# Changes to a minibinder against ribosomal protein bS6

The binder covers a largely hydrophobic stretch of β-sheet, fringed by charged side chains, and a neighbouring loop on small ribosomal subunit protein bS6 from Buchnera aphidicola subsp. Baizongia pistaciae. All structures and binding effects here are computed, not measured.

Target sequence: MRHYEIILLIHPDCSEKLPIMIEKFKKLVIGYKGRIHRLEDWGRRQLAYSINKLHKAHYFLMNIEVPSNCIQDLSNTFRYDDLVIRNIIMHVKKSVTEISPMLKSKEDKLDKKDRVVVS

Starting binder: NEPREKILGSIEDLRERLEKGDSDVFFDIAMLAQYVLPPGDYIPEDDFKDYLSNLKELIKAALKSKDATEEEKEELKKALKAIENQ

The binder's helix 2 lies across the sheet, with Met31 against target Ile7, Leu9, Asn87 and Ile88. Binder Gln34 contacts target Leu9 and Leu47 and hydrogen-bonds to the loop backbone at Ala48 and Tyr49. Helix 1 reaches target Met90, and helix 4 meets target Tyr49. This is the initial working design, replaced only when a trial scores above it.

## Trial 1: Gln34Leu

Gln34Leu is predicted to bind far more weakly than the working design. No reliable placement emerges for the binder. Leucine lacks the amide that bonds to the target's loop backbone, a plausible cause.

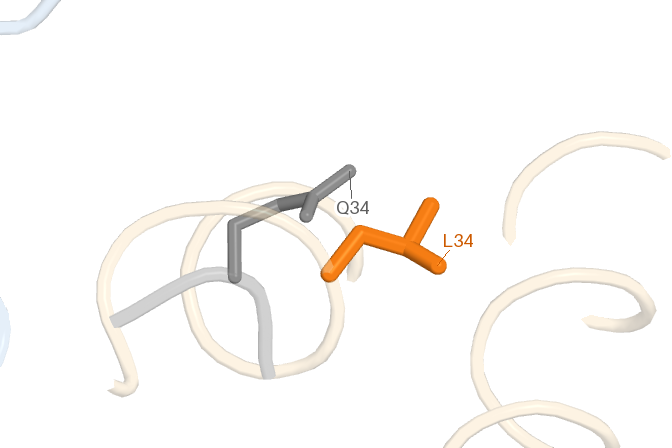
Gln34Leu, with the old binder overlaid on the new pose: old side chain gray, new orange, and no target residues (blue elsewhere) near enough to draw. These views use one predicted model apiece and draw its polar contacts as dashes; some don't hold up in repeat predictions, and the text doesn't count them.

## Trial 2: Met31Gln/Gln34Trp

Met31Gln/Gln34Trp scores far below the working design, and its position on the target is uncertain. Helix 2 gains a polar group where it meets the hydrophobic sheet and a bulky ring where it bonds to the loop. Either could be responsible.

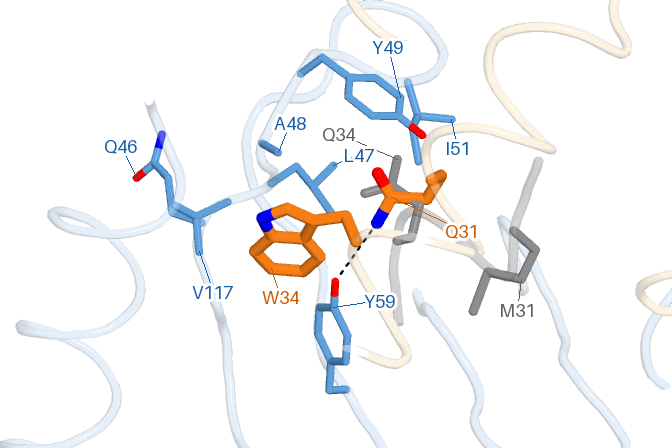
Met31Gln/Gln34Trp, with target residues including Leu47, Ala48, Tyr49 and Tyr59.

## Trial 3: Gly40Val/Glu75Val

By the model, Gly40Val/Glu75Val is much less likely to bind, and it has no dependable pose. Valine cannot reproduce the hydrogen bond to target Tyr49 or the salt bridge to target Arg86 made by Glu75 in helix 4. Gly40 has no steady target contact, but replacing it may strain its loop. The effects cannot be separated.

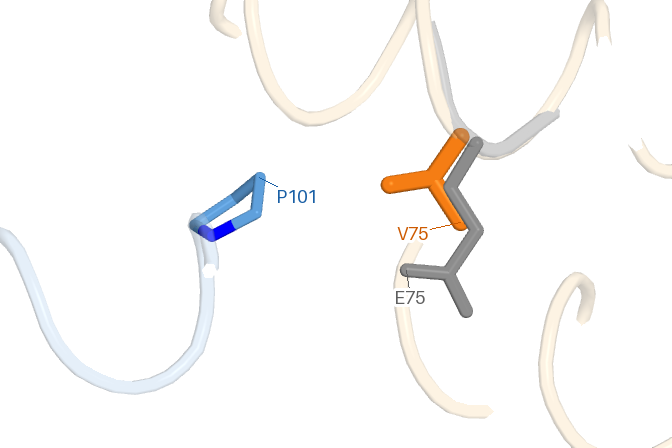
Glu75Val near target Pro101, with the old binder overlaid on the new pose.

## Trial 4: Gln34Trp/Glu75Trp

Gln34Trp/Glu75Trp is expected to be a far weaker binder. It docks differently: Trp34 leaves the target's loop for Ile7, Ile88 and Met90, while Trp75 hydrogen-bonds to target Glu5 and meets target Trp42 and Ser100 through Met102. These contacts apparently cannot replace the original hold on the loop.

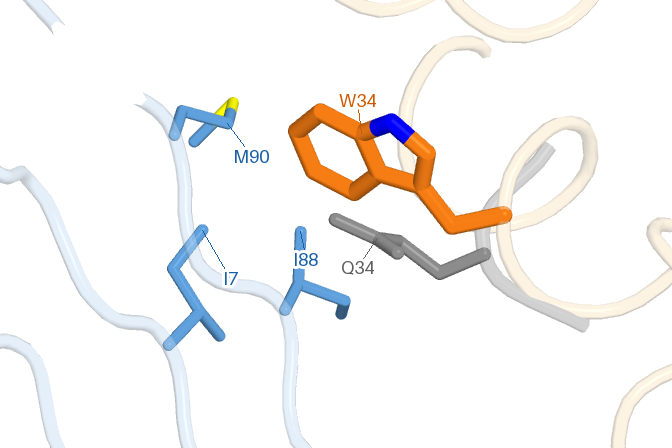
Gln34Trp with target Ile7, Ile88 and Met90, the old binder overlaid on the new pose.

## Trial 5: Phe27Tyr

Phe27Tyr scores about level with the working design and is not kept. Either ring on helix 2 rests against target Arg86, so the added hydroxyl seems to contribute little.

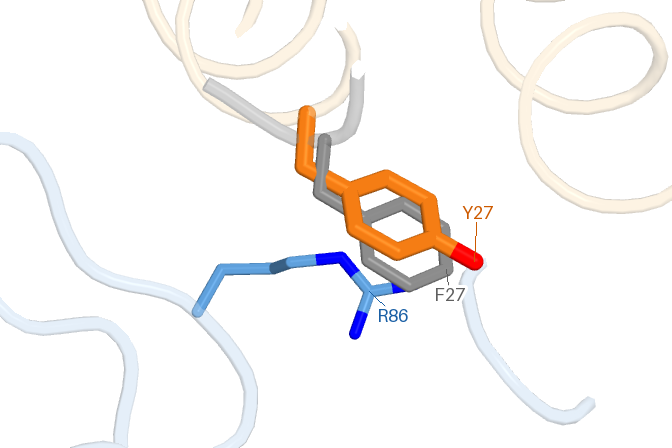
Phe27Tyr beside target Arg86.

## Trial 6: Lys6Ile

Lys6Ile leaves predicted binding about the same. In helix 1, lysine lies against target Glu5, Met90 and Val92 and forms a salt bridge with that glutamate. Isoleucine retains contact with Glu5 and Val92, suggesting the charge is dispensable. Lysine stays.

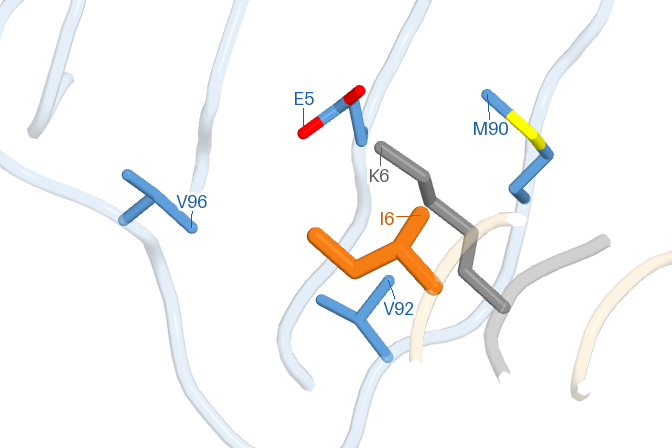
Lys6Ile with target Glu5, Met90, Val92 and Val96.

## Trial 7: Gln34Glu

Gln34Glu is expected to hurt greatly, and no convincing complex forms. Glutamate has nearly glutamine's shape, but is charged and lacks its hydrogen-bond donor. Shape alone appears insufficient beside the target's loop backbone.

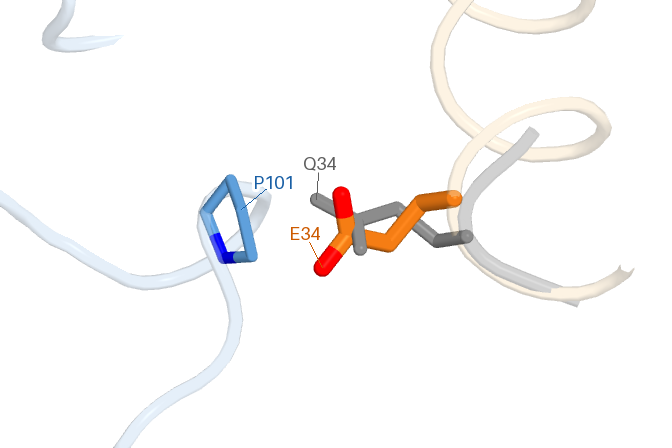
Gln34Glu near target Pro101, with the old binder overlaid on the new pose.

## Trial 8: Tyr35His

Tyr35His is about as likely to bind as the working design, by the model. The smaller ring on helix 2 still meets target Ile7 and Met90, but loses target Trp42 and the hydrogen bond to target Glu5. The remaining packing may suffice, or a new salt bridge from binder Glu5 to target Lys93 may compensate. Tyrosine stays.

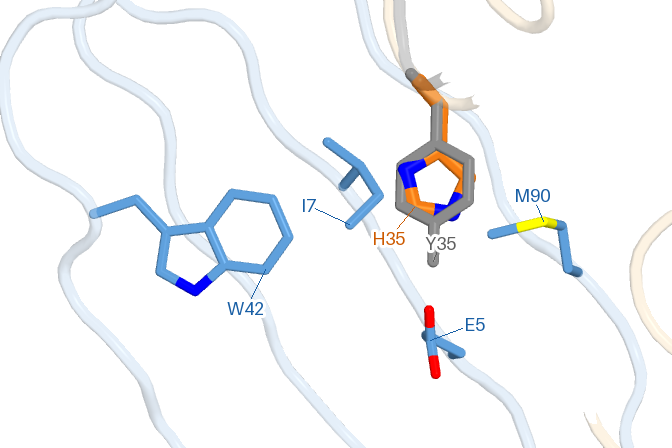
Tyr35His with target Glu5, Ile7, Trp42 and Met90.

## Trial 9: Leu32Trp/Gly40Leu

Leu32Trp/Gly40Leu scores far below the working design and cannot be placed with confidence. Tryptophan may be too large where Leu32 of helix 2 meets target Ile88, or the binder's loop may need glycine's flexibility. Neither change is tested alone.

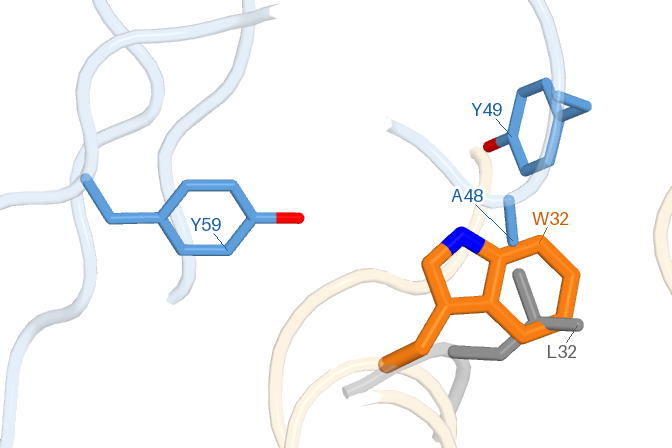
Leu32Trp with target Ala48, Tyr49 and Tyr59, the old binder overlaid on the new pose.

## Trial 10: Lys6Ala

Lys6Ala is predicted to bind more weakly, though with some doubt. Alanine only grazes target Glu5, Met90 and Val92. Since uncharged isoleucine is tolerated, lost packing is a likelier explanation than the lost salt bridge.

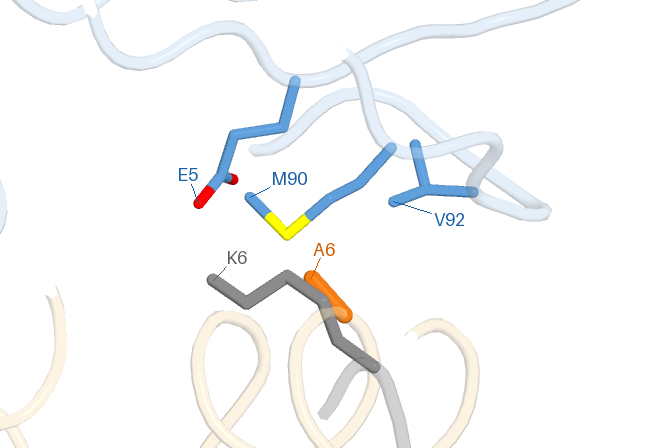
Lys6Ala with target Glu5, Met90 and Val92.

## Trial 11: Glu75Tyr

Glu75Tyr is expected to make little difference and is not adopted. Tyrosine gives up the salt bridge to target Arg86 and the hydrogen bond to target Tyr49, but lies against the target's Tyr49 and Ile51 and hydrogen-bonds to its Asn52. The exchange looks roughly even.

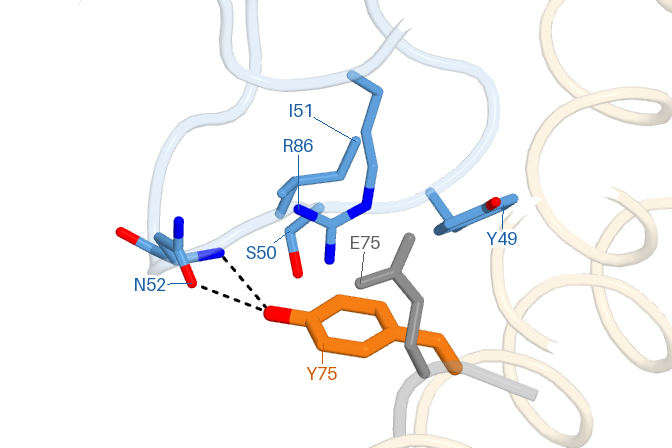
Glu75Tyr with target Tyr49, Ser50, Ile51, Asn52 and Arg86.

## Trial 12: Leu32Val/Gln34Met

With Leu32Val/Gln34Met, the design is expected to be a weaker binder. Val32 scarcely reaches target Ile88. Met34 keeps glutamine's neighbours and adds target Ile51, but loses the hydrogen bonds to the backbone of target Ala48 and Tyr49. That loss fits the other results at position 34, although the shorter Val32 may contribute.

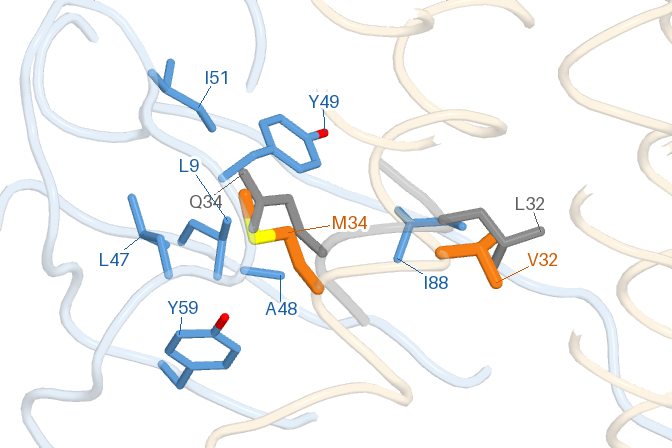
Leu32Val/Gln34Met, with target residues including Ala48, Tyr49, Ile51 and Ile88.

## Trial 13: Met31Tyr

Met31Tyr makes binding much less likely, by the model. The binder shifts, and tyrosine hydrogen-bonds to target Arg86 and still touches Ile88, but no longer reaches the target's Ile7 and Leu9. A rigid ring with a polar tip probably fits this patch less well than flexible methionine.

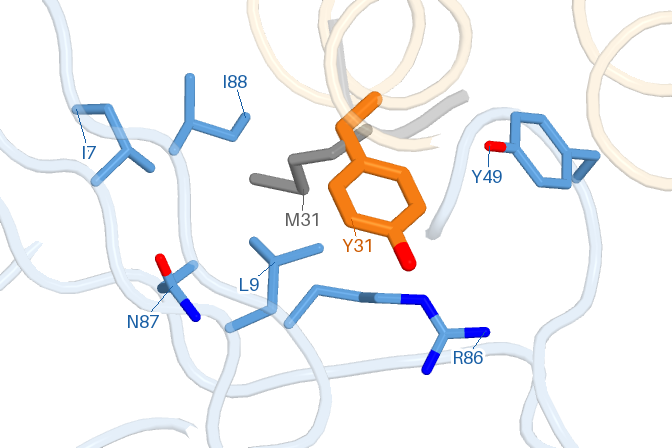
Met31Tyr, with target residues including Ile7, Leu9, Arg86 and Ile88.

## Trial 14: Asp24Phe/Tyr42His

Asp24Phe/Tyr42His is predicted to bind more tightly and becomes the working design. Both positions lie in binder loops. Asp24 has no consistent partner, whereas Phe24 rests against target Arg79, and aromatic rings often pair well with arginine. His42 keeps contact with target Pro101 and exchanges target Ser105 for Met102. Either change, or both, could supply the gain.

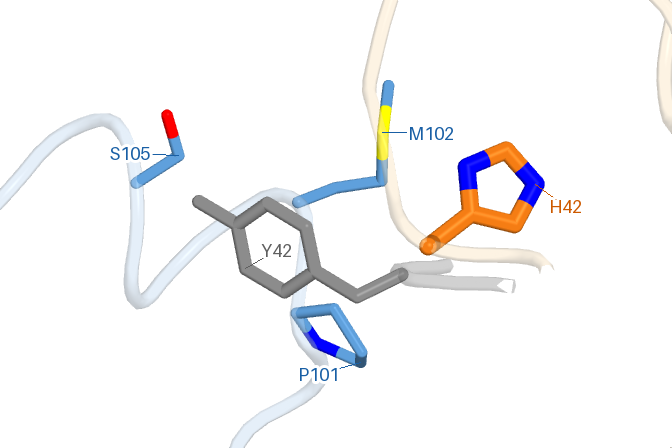
Tyr42His with target Pro101, Met102 and Ser105.

## Trial 15: Ala82Trp

Ala82Trp scores below the new working design. In helix 4, alanine only brushes target Ala48 and Tyr49, while tryptophan makes fuller contact with Ala48. Binder His42 loses target Met102, but other contacts appear, so the cause is unclear.

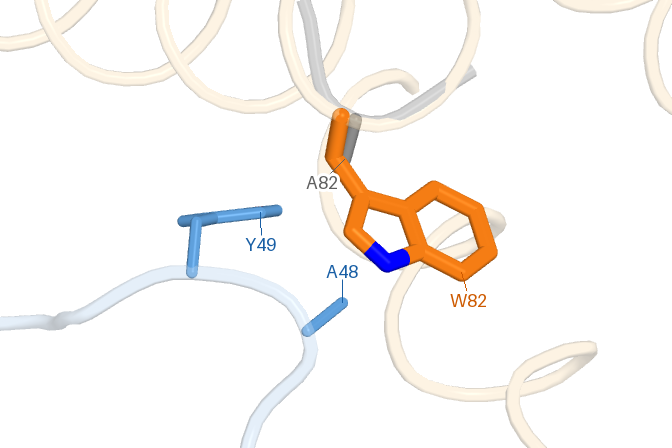
Ala82Trp beside target Ala48 and Tyr49.

## Trial 16: Phe24Gln

Phe24Gln is expected to hurt slightly. Glutamine still touches target Arg79 and adds a hydrogen bond to it through its own backbone, while binder His42 loses target Pro101. The result suggests a modest preference for the ring, which stays.

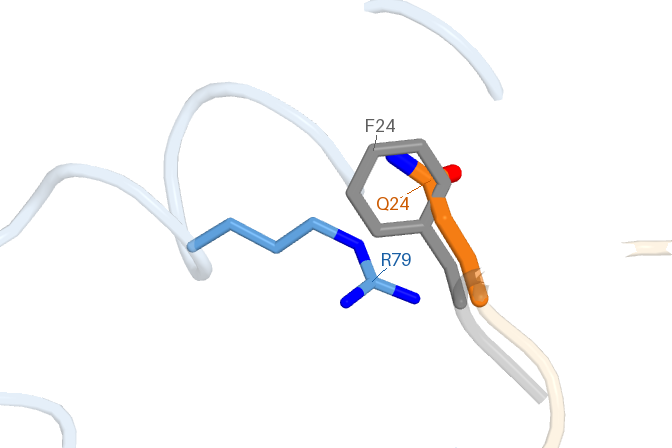
Phe24Gln beside target Arg79.

## Trial 17: Ser10Thr

Ser10Thr scores slightly above the working design and is carried forward. Serine in helix 1 touches target Met90, and threonine reaches target Ile88 as well. Its extra methyl group plausibly covers a little more of the hydrophobic sheet.

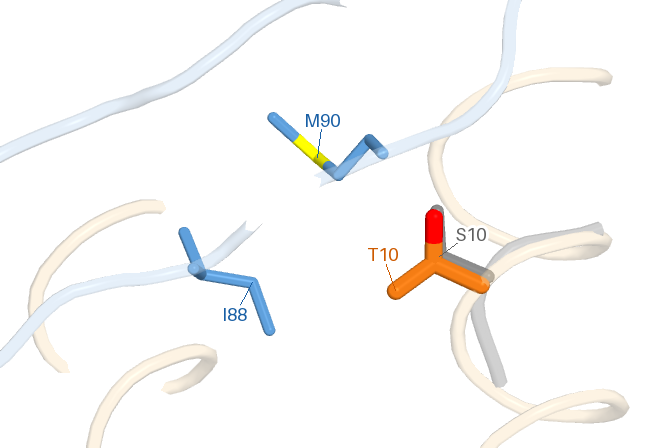
Ser10Thr with target Ile88 and Met90.

## Trial 18: Pro38Val

Pro38Val is expected to be a stronger binder and is kept. In the loop after helix 2, proline hardly reaches target Ala48, whereas valine settles against target Arg45, Tyr59 and Met102. The branched side chain, perhaps aided by a freer backbone, seems to fill this edge of the interface better.

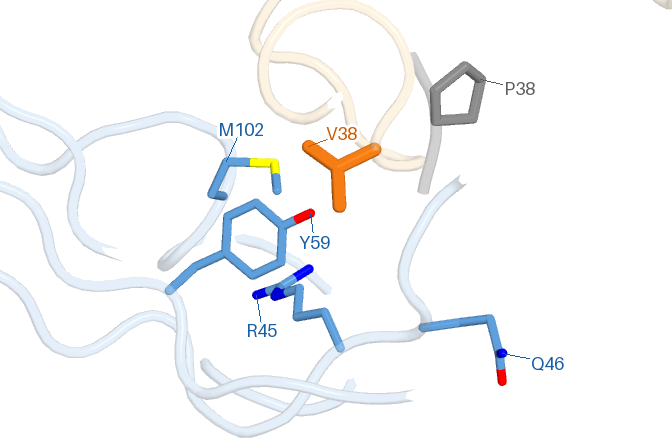
Pro38Val with target Arg45, Gln46, Tyr59 and Met102.

## The final design: Ser10Thr/Asp24Phe/Pro38Val/Tyr42His

The best design carries Ser10Thr/Asp24Phe/Pro38Val/Tyr42His. It scores far above the start, and its interface is predicted with confidence.

Final binder: NEPREKILGTIEDLRERLEKGDSFVFFDIAMLAQYVLVPGDHIPEDDFKDYLSNLKELIKAALKSKDATEEEKEELKKALKAIENQ

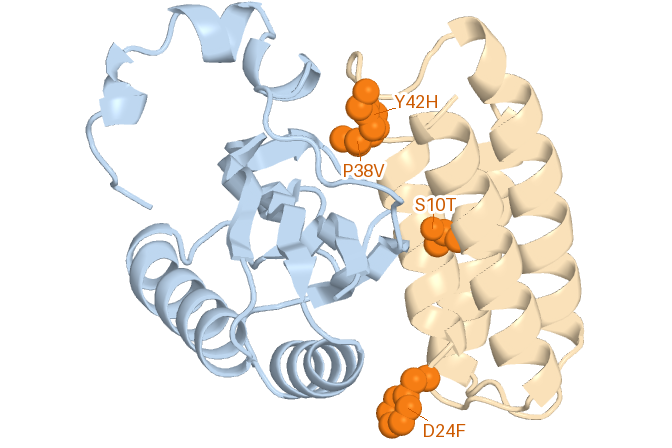
The final complex, target pale blue and binder pale orange, with side chains that differ from the start as orange spheres.

## What this target wants from a binder

The predictions favor an interface centred on helix 2, with flexible, nonpolar Met31 on the target's sheet and the neutral amide of Gln34 bonded to the backbone of target Ala48 and Tyr49. Surrounding binder positions are more tolerant: lysine or isoleucine at 6, phenylalanine or tyrosine at 27, tyrosine or histidine at 35, and glutamate or tyrosine at 75.

Predicted gains come around that core, from threonine at 10 against target Ile88 and Met90, valine at 38 against target Arg45, Tyr59 and Met102, and the pairing of Phe24, beside target Arg79, with His42, beside target Met102.

The predictions argue against replacing Gln34, against tyrosine at 31 or tryptophan at 82, and probably against alanine at 6. Leu32 and Gly40 are prudent to keep, though they are changed only alongside other positions. Overall, the model favors modest added packing at the edges while the central packing and the hydrogen bonds to the target's loop stay intact.